Scientist: Which surface does the binder cover? Our target is a cytosolic protein from Bacillaceae.

Target: RRSCDMGLKEFFSNRTETSENHQVKELRTRYYKTTKTQAMKVVKEMLEQEPRITLLDVSEDRGEINAEFIKPKRAYLVVNIITVFPYRTAIDFAIITKTSLPMDFGYSKKETLALYERLDKHLEFVGTSLSEKEQV

Starting binder: MSELERLYKEASREADRKFREVIGDTPEALALYMRIKKALGRAYMDPEKAESLRRLFKALNRSSDLKYLERALEEAEQ

Computed backbone of the complex, before any changes:
């Protein structure tokens, strides 16, 4: 049954989520030298300037932004913003493609990385680890 | 406001309160806090994960122990 090497099937899906220990290095949670308030403003403005995205909810108190891509594929976007130390703020994305297919062929991953690329232009990226010590 | 939206907002607020006011900000706690907030958001945006949201909220109400909460999160992600 699991004799076939179907691990790729388990890694293909209709969603992408960033995380602290993600197997894919570029999908690890990114940290920026900023405050929660500033990070919220930058992300909100970044998403507002994107004609493909509609903001659904912004909660500064909770560090949460919910939005929706309307094209080329419809998808939900969840942003979580958490300051872990003074001027070290984690920003996470989750993108869930609204499709009848069991996978989105890399669409949610591509959009997640594009969001981080844009973010890196507006905030000072400082690492992908909660701890500043990443020695081997 | 839908029942799911209300549950999500309540669970998210309880997570914030629990980690900021009770557990604190050790590296272990912050890592788990970020994982829980992401899981809550995912469960809200995906109707098939509504039970996961309910389980996480119940766990947050029940305990401040990091090991218990991490186990509850792992079970909710199954």
């Amino acid at each position: 049954r699991r004799s076939c090497d179907m691990g790729l099937k388990e890694f293909f899906s209709n969603r992408t989520e960033t995380s602290e220990n993600h197997q894919v290095k570029e999908l690890r949670t990114r940290y920026y030298k900023t405050t929660k308030t500033q990070a919220m403003k930058v992300v909100k403005e970044m998403l507002e300037q994107e004609p493909r995205i509609t903001l659904l909810d912004v909660s500064e108190d909770r560090g949460e932004i919910n939005a929706e891509f309307i094209k080329p594929k419809r998808a939900y976007l969840v942003v979580n913003i958490i300051t872990v130390f003074p001027y070290r703020t984690a920003i996470d994305f989750a993108i869930i493609t609204k499709t009848s297919l069991p996978m989105d062929f890399g669409y949610s991953k591509k959009e997640t990385l594009a969001l981080y690329e844009r973010l890196d232009k507006h905030l000072e990226f400082v690492g992908t680890s909660l701890s500043e010590k990443e020695q081997v | 406001m839908s029942e799911l939206e209300r549950l999500y907002k309540e669970a998210s607020r309880e997570a914030d309160r629990k980690f900021r006011e009770v557990i604190g900000d050790t590296p272990e706690a912050l890592a788990l806090y970020m994982r829980i907030k992401k899981a809550l958001g995912r469960a809200y945006m995906d109707p098939e994960k509504a039970e996961s949201l309910r389980r996480l909220f119940k766990a947050l109400n029940r305990s401040s122990d990091l090991k218990y909460l991490e186990r509850a999160l792992e079970e909710a992600e199954q």

Colleague: Mostly a face of β-strands, with adjoining loops and helices. All structures and binding effects here are computed estimates, untested by experiment. Each variant is compared with the baseline, the best design so far.

Scientist: Is S12->D, in the binder's first helix, a gain, a loss or neutral?

Colleague: A predicted loss. It adds a negative charge, but neither design has a reliable pose, so contacts cannot explain it.

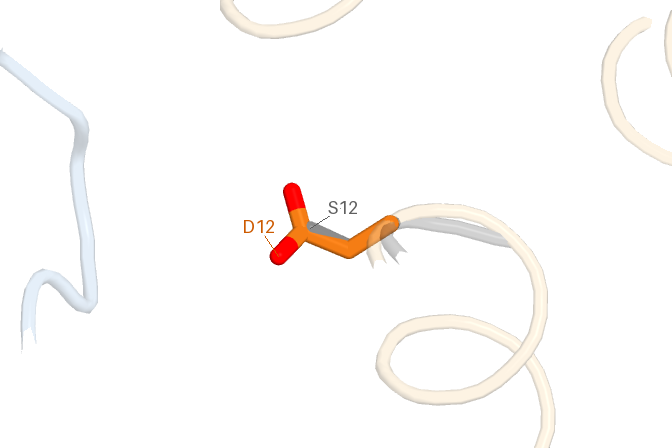
S12->D, overlaid with the old side chain gray and the new orange; target residues, blue in these close-ups, are too distant to appear. Here and below, any dashes link polar atoms that lie close in one sampled model; a bond that most other predictions lack is treated as absent in the text.

Scientist: Does K38->N, in the second helix, raise, lower or preserve binding?

Colleague: It lowers predicted binding. A long, positive side chain becomes short and neutral, again with no trustworthy pose to interpret.

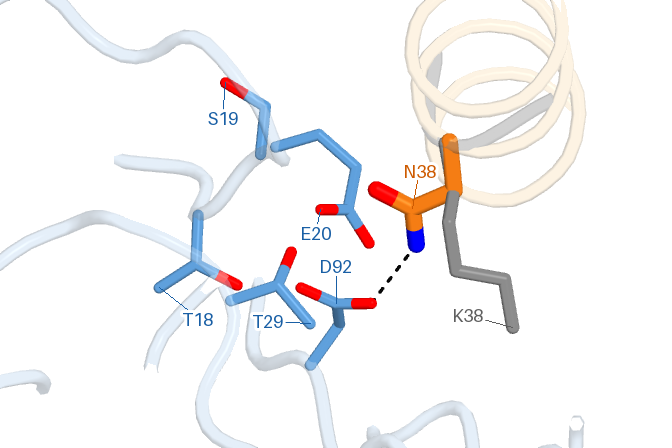
K38->N, overlaid near target T18, E20 and D92.

Scientist: With L30->E and M34->F, should we expect improvement?

Colleague: No, expect a decline. The second helix gains an acid and an aromatic ring, but the binder's placement remains uncertain and neither can be singled out.

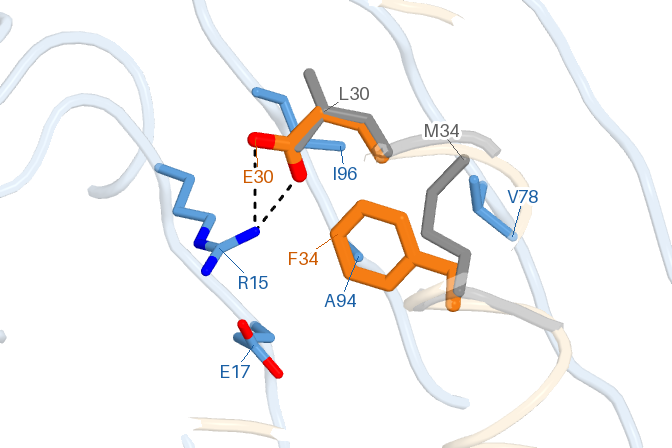
L30->E and M34->F, overlaid with target E17, V78 and A94.

Scientist: What affinity change is expected for E5->R?

Colleague: A large increase, making this the baseline. The binder now docks convincingly, with R5 in its first helix forming a salt bridge to target D57. The glutamate may have been repelled by that acid.

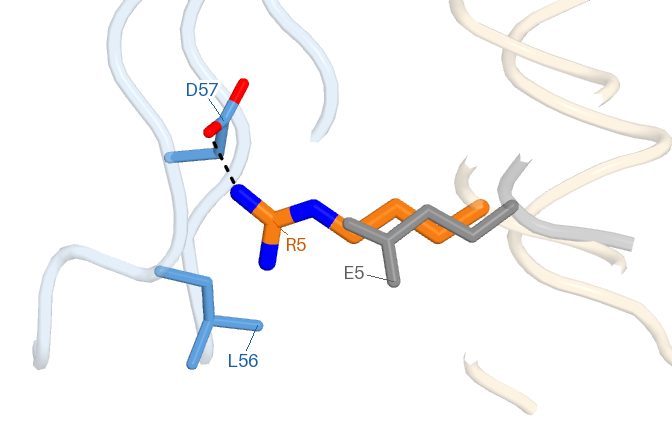
E5->R beside target L56 and D57.

Scientist: How does R5->Q alter the interaction?

Colleague: Its predicted strength is about the same, so R5 stays. Q5 makes no lasting contact, while binder Y44 picks up target N66. Removing the glutamate probably mattered more than making the salt bridge.

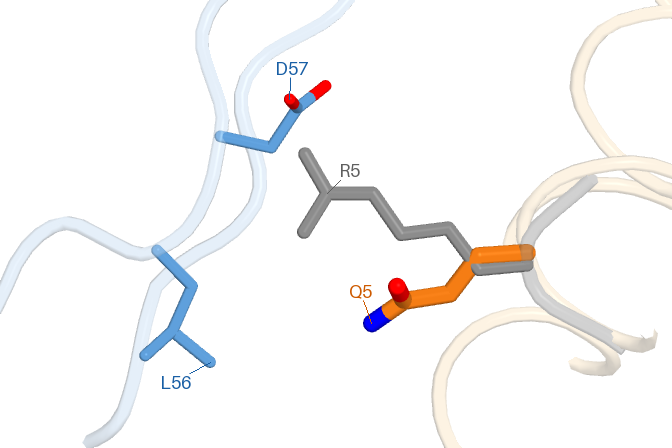
R5->Q beside target L56 and D57.

Scientist: How would you label L30->D with K37->M?

Colleague: A large predicted loss, with no dependable pose. In the baseline, L30 rests on target V84, while K37 pairs with E64, hydrogen-bonds to the R62 backbone and lies against I82. Aspartate suits a hydrophobic contact poorly and methionine cannot form a salt bridge, so either could be responsible.

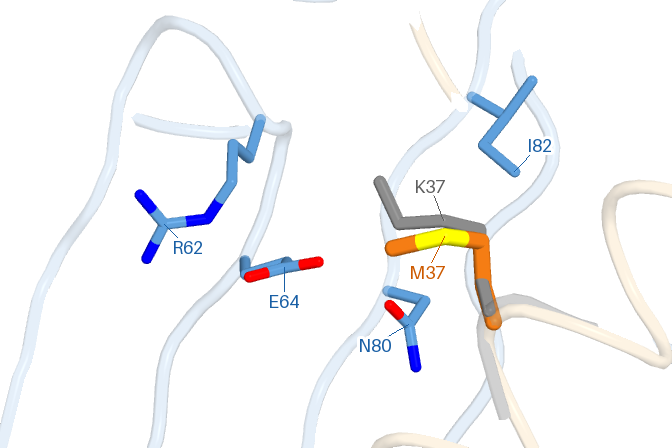
K37->M, overlaid on the baseline pose near target R62, E64 and I82.

Scientist: Does S12->A raise, lower or preserve binding?

Colleague: It lowers predicted binding sharply, and the pose becomes uncertain. Serine hydrogen-bonds to target E64, and alanine lacks the hydroxyl. That bond seems important, and the earlier aspartate would be a poor partner for E64 too.

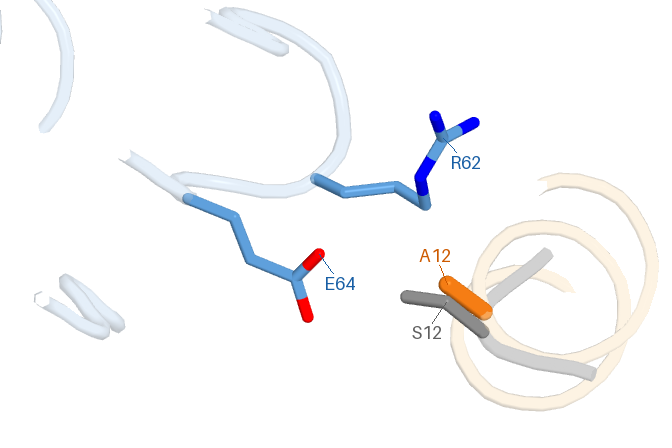
S12->A near target R62 and E64.

Scientist: Should R5->Y, S12->N, Y33->L and M34->Y together improve the binder?

Colleague: No, expect a steep decline, without a settled pose. They replace the partners of target D57 and E64, along with two side chains lying on I82, of which M34 also reaches L130. Losing the serine is a plausible cause, though it is not isolated here.

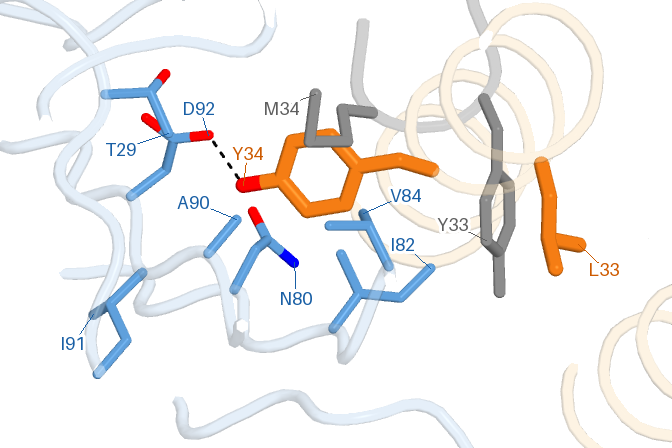
Y33->L and M34->Y near target I82, V84 and A90.

Scientist: What change is expected from K9->R with K38->L?

Colleague: A large increase in predicted affinity, and both enter the baseline. K38 touched target D92 and hydrogen-bonded to the T18 backbone; L38 nestles against E17, V78, D92, F93 and A94. R9 keeps the lysine's contact with target R62 but drops its salt bridge to D57. Binder R42 also gains contact with A94, while binder E77 approaches the like-charged E17. Leucine filling a partly hydrophobic patch is an appealing explanation, but the substitutions came together.

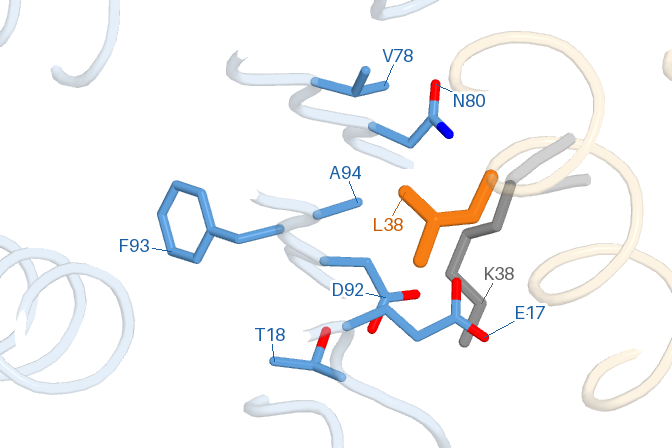
K38->L among target E17, V78, D92, F93 and A94.

Scientist: How do L30->R, M34->R, L38->K and R42->A alter the interaction?

Colleague: It is greatly diminished in the prediction, with no clear docking. Three hydrophobic side chains covering target V84, I82, L130 and V78 become charged, and R42's salt bridge to E17 goes. Burying that much charge is probably costly.

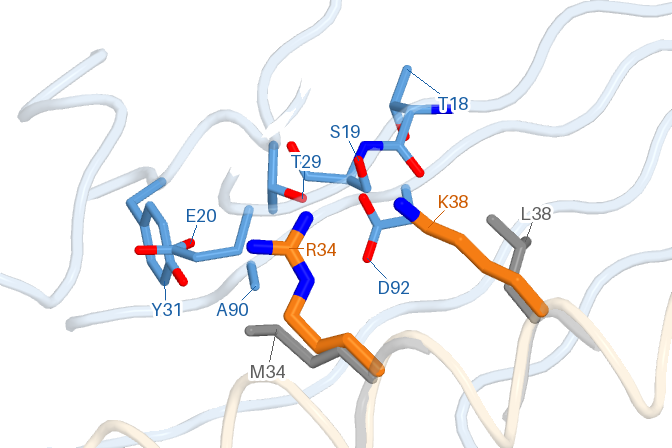
M34->R and L38->K, overlaid on the baseline pose near target E20, Y31 and D92.

Scientist: Gain, loss or neutral for S12->E, D16->Y, R20->K and P27->V?

Colleague: A large predicted loss, and the pose is unresolved. Binder D16 and P27 only grazed the target, whereas R20 hydrogen-bonded to the target's T83 backbone. Putting an acid where serine bonded to E64 is the likeliest problem, though it is one change among several.

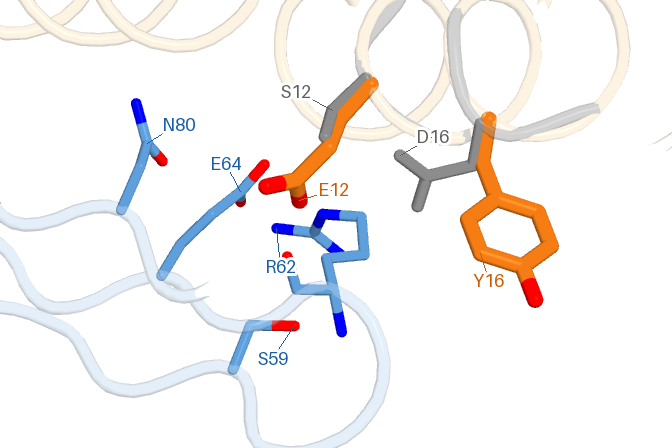
S12->E and D16->Y, overlaid on the baseline pose near target R62 and E64.

Scientist: What does M45->R do to binding?

Colleague: It lowers it greatly in the model, leaving no reliable pose. M45, at the end of the second helix, lies on target N66, Y76 and V78. That largely nonpolar patch seems ill suited to a charge.

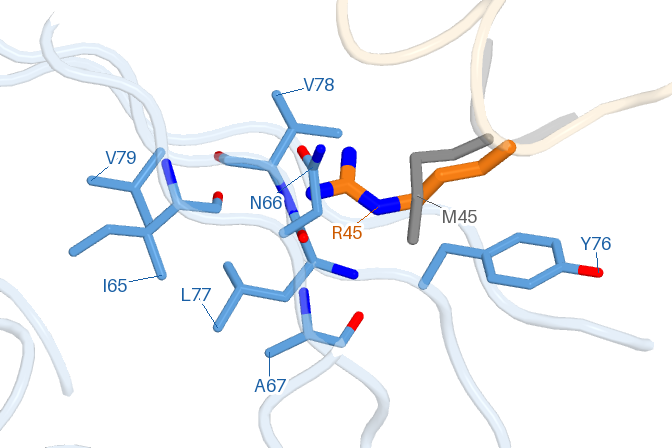
M45->R, overlaid on the baseline pose near target N66, Y76 and V78.

Scientist: If we combine M34->R with M45->R, should we expect improvement?

Colleague: No, expect a large decline, although this variant does dock. R34 keeps target I82, leaves L130, forms salt bridges with E20 and D92 and hydrogen-bonds to Y31. Binder Y8 gains a hydrogen bond to N66. R45, however, abandons N66 and V78 for L56, retaining Y76. The new polar contacts apparently cannot make up for the lost packing.

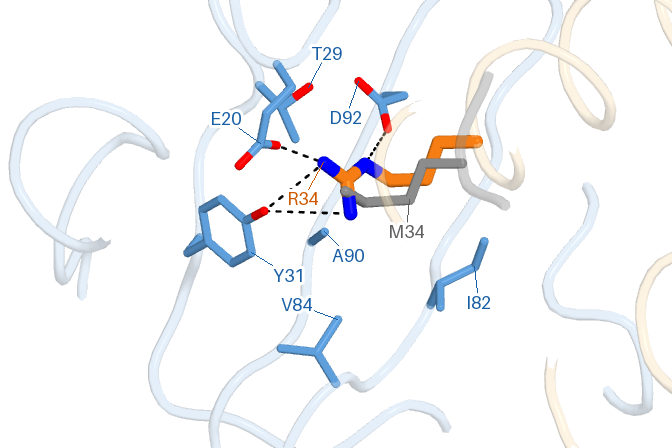
M34->R among target E20, Y31, I82 and D92.

Scientist: What affinity change is expected for M34->R with P47->W?

Colleague: A decrease. R34 again pairs with target E20 and D92, and binder L38 gains a backbone hydrogen bond to N80. But in the loop after the second helix, P47 sat against target Y76, and tryptophan finds no stable contact. Binder R20 also loses its bond to T83. Either substitution could be at fault; added salt bridges do not guarantee a gain.

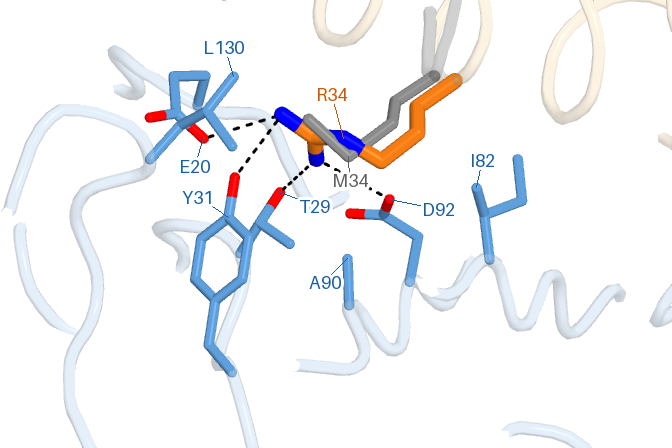
M34->R near target E20, T29, Y31 and D92.

Scientist: How do L30->I, M34->L, R42->I and M45->L alter the interaction?

Colleague: It is predicted to be enhanced, and all four join the baseline. I30 adds target F85 to V84 and L130. L34 keeps I82 and trades L130 for A90. I42 gives up the E17 salt bridge but escapes the positive charge of target R15, and packs against E17, A94 and I96. L45 keeps methionine's partners. Elsewhere, binder D25 reaches F85 and R20 releases T83. A more continuous hydrophobic stripe probably helps, though no single substitution can take the credit.

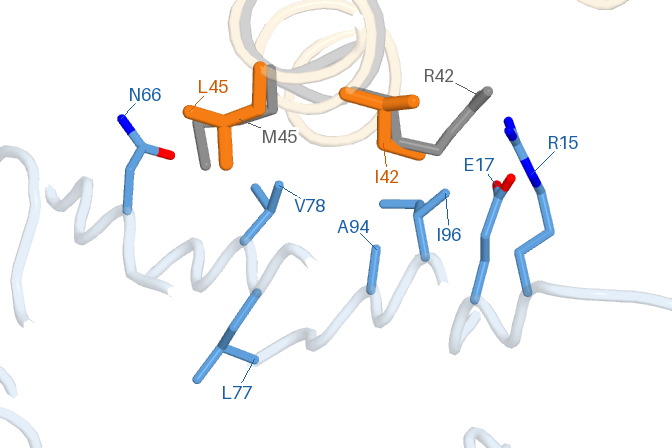
R42->I and M45->L near target E17, N66, V78, A94 and I96.

Scientist: How would you label Y8->L, L34->M, L38->M and L45->Q?

Colleague: A large predicted loss. Y8 hydrogen-bonded to target E64 and leaned on it; leucine holds on to nothing. M34 shifts from A90 toward E20 and T29, M38 loses E17 and V78, and Q45 bonds to N66 but also loses V78. Binder R5, R9 and R13 disengage from D57 and R62. This suggests that both helices loosen.

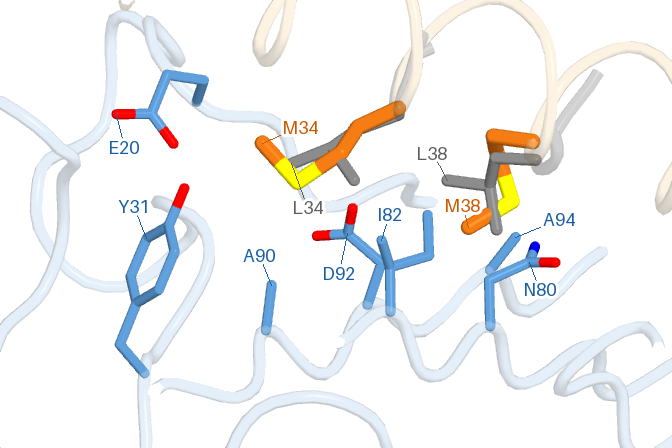
L34->M and L38->M near target E20, I82, D92 and A94.

Scientist: Does R5->N raise, lower or preserve binding?

Colleague: It roughly preserves predicted binding, and the baseline stands. The salt bridge to target D57 disappears with no replacement. As with glutamine, a neutral amide seems sufficient here.

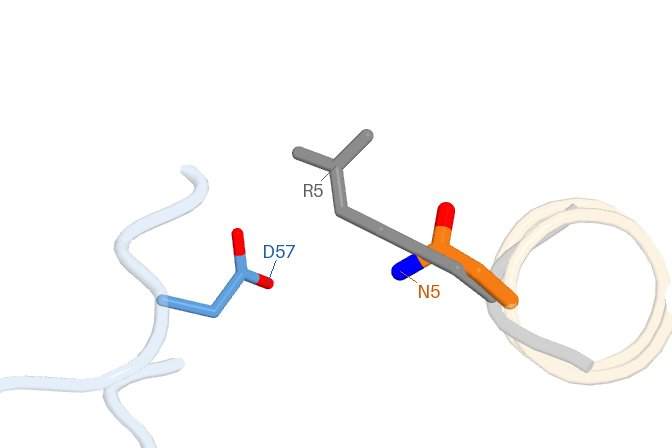
R5->N beside target D57.

Scientist: Should we expect improvement from A31->P with E77->K?

Colleague: No, expect no meaningful change, so neither is kept. P31, early in the second helix, touches target E20 as alanine did. K77, in the fourth helix, turns a like-charge approach to target E17 into a salt bridge, while binder D25 loses F85. These effects may be small or may cancel.

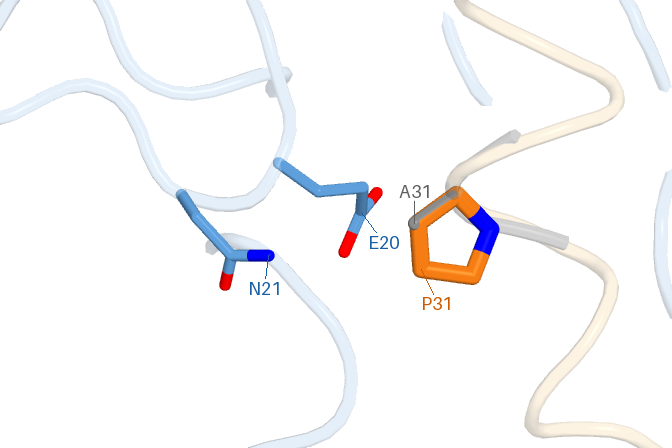
A31->P beside target E20 and N21.

Scientist: Which design comes out best overall?

Colleague: The one carrying E5->R, K9->R, L30->I, M34->L, K38->L, R42->I and M45->L. It has a confidently modeled interface and is predicted to bind far better than the start.

Final binder: MSELRRLYREASREADRKFREVIGDTPEAIALYLRIKLALGIAYLDPEKAESLRRLFKALNRSSDLKYLERALEEAEQ

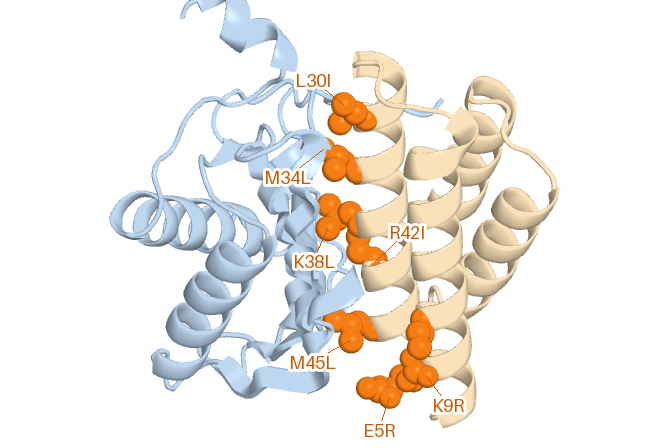
The final complex, with the target pale blue, the binder pale orange and substituted side chains as orange spheres.

Scientist: What does this target want from a binder?

Colleague: The predictions favor leucine or isoleucine at binder positions 30, 34, 38, 42 and 45, covering the target's strands from V84 and F85, across I82 and A94, to V78 and Y76. Binder Y33 and P47 extend that packing. They also favor polar partners around target E64: the hydroxyls of S12 and Y8 and the positive charge of K37, with S12 the best supported individually.

Position 5 accepts arginine or a neutral amide, but glutamate is disfavored, probably because of target D57. The predictions also argue against an acid or alanine at 12, arginine at 45, and trading hydrophobic packing along the second helix for charged contacts.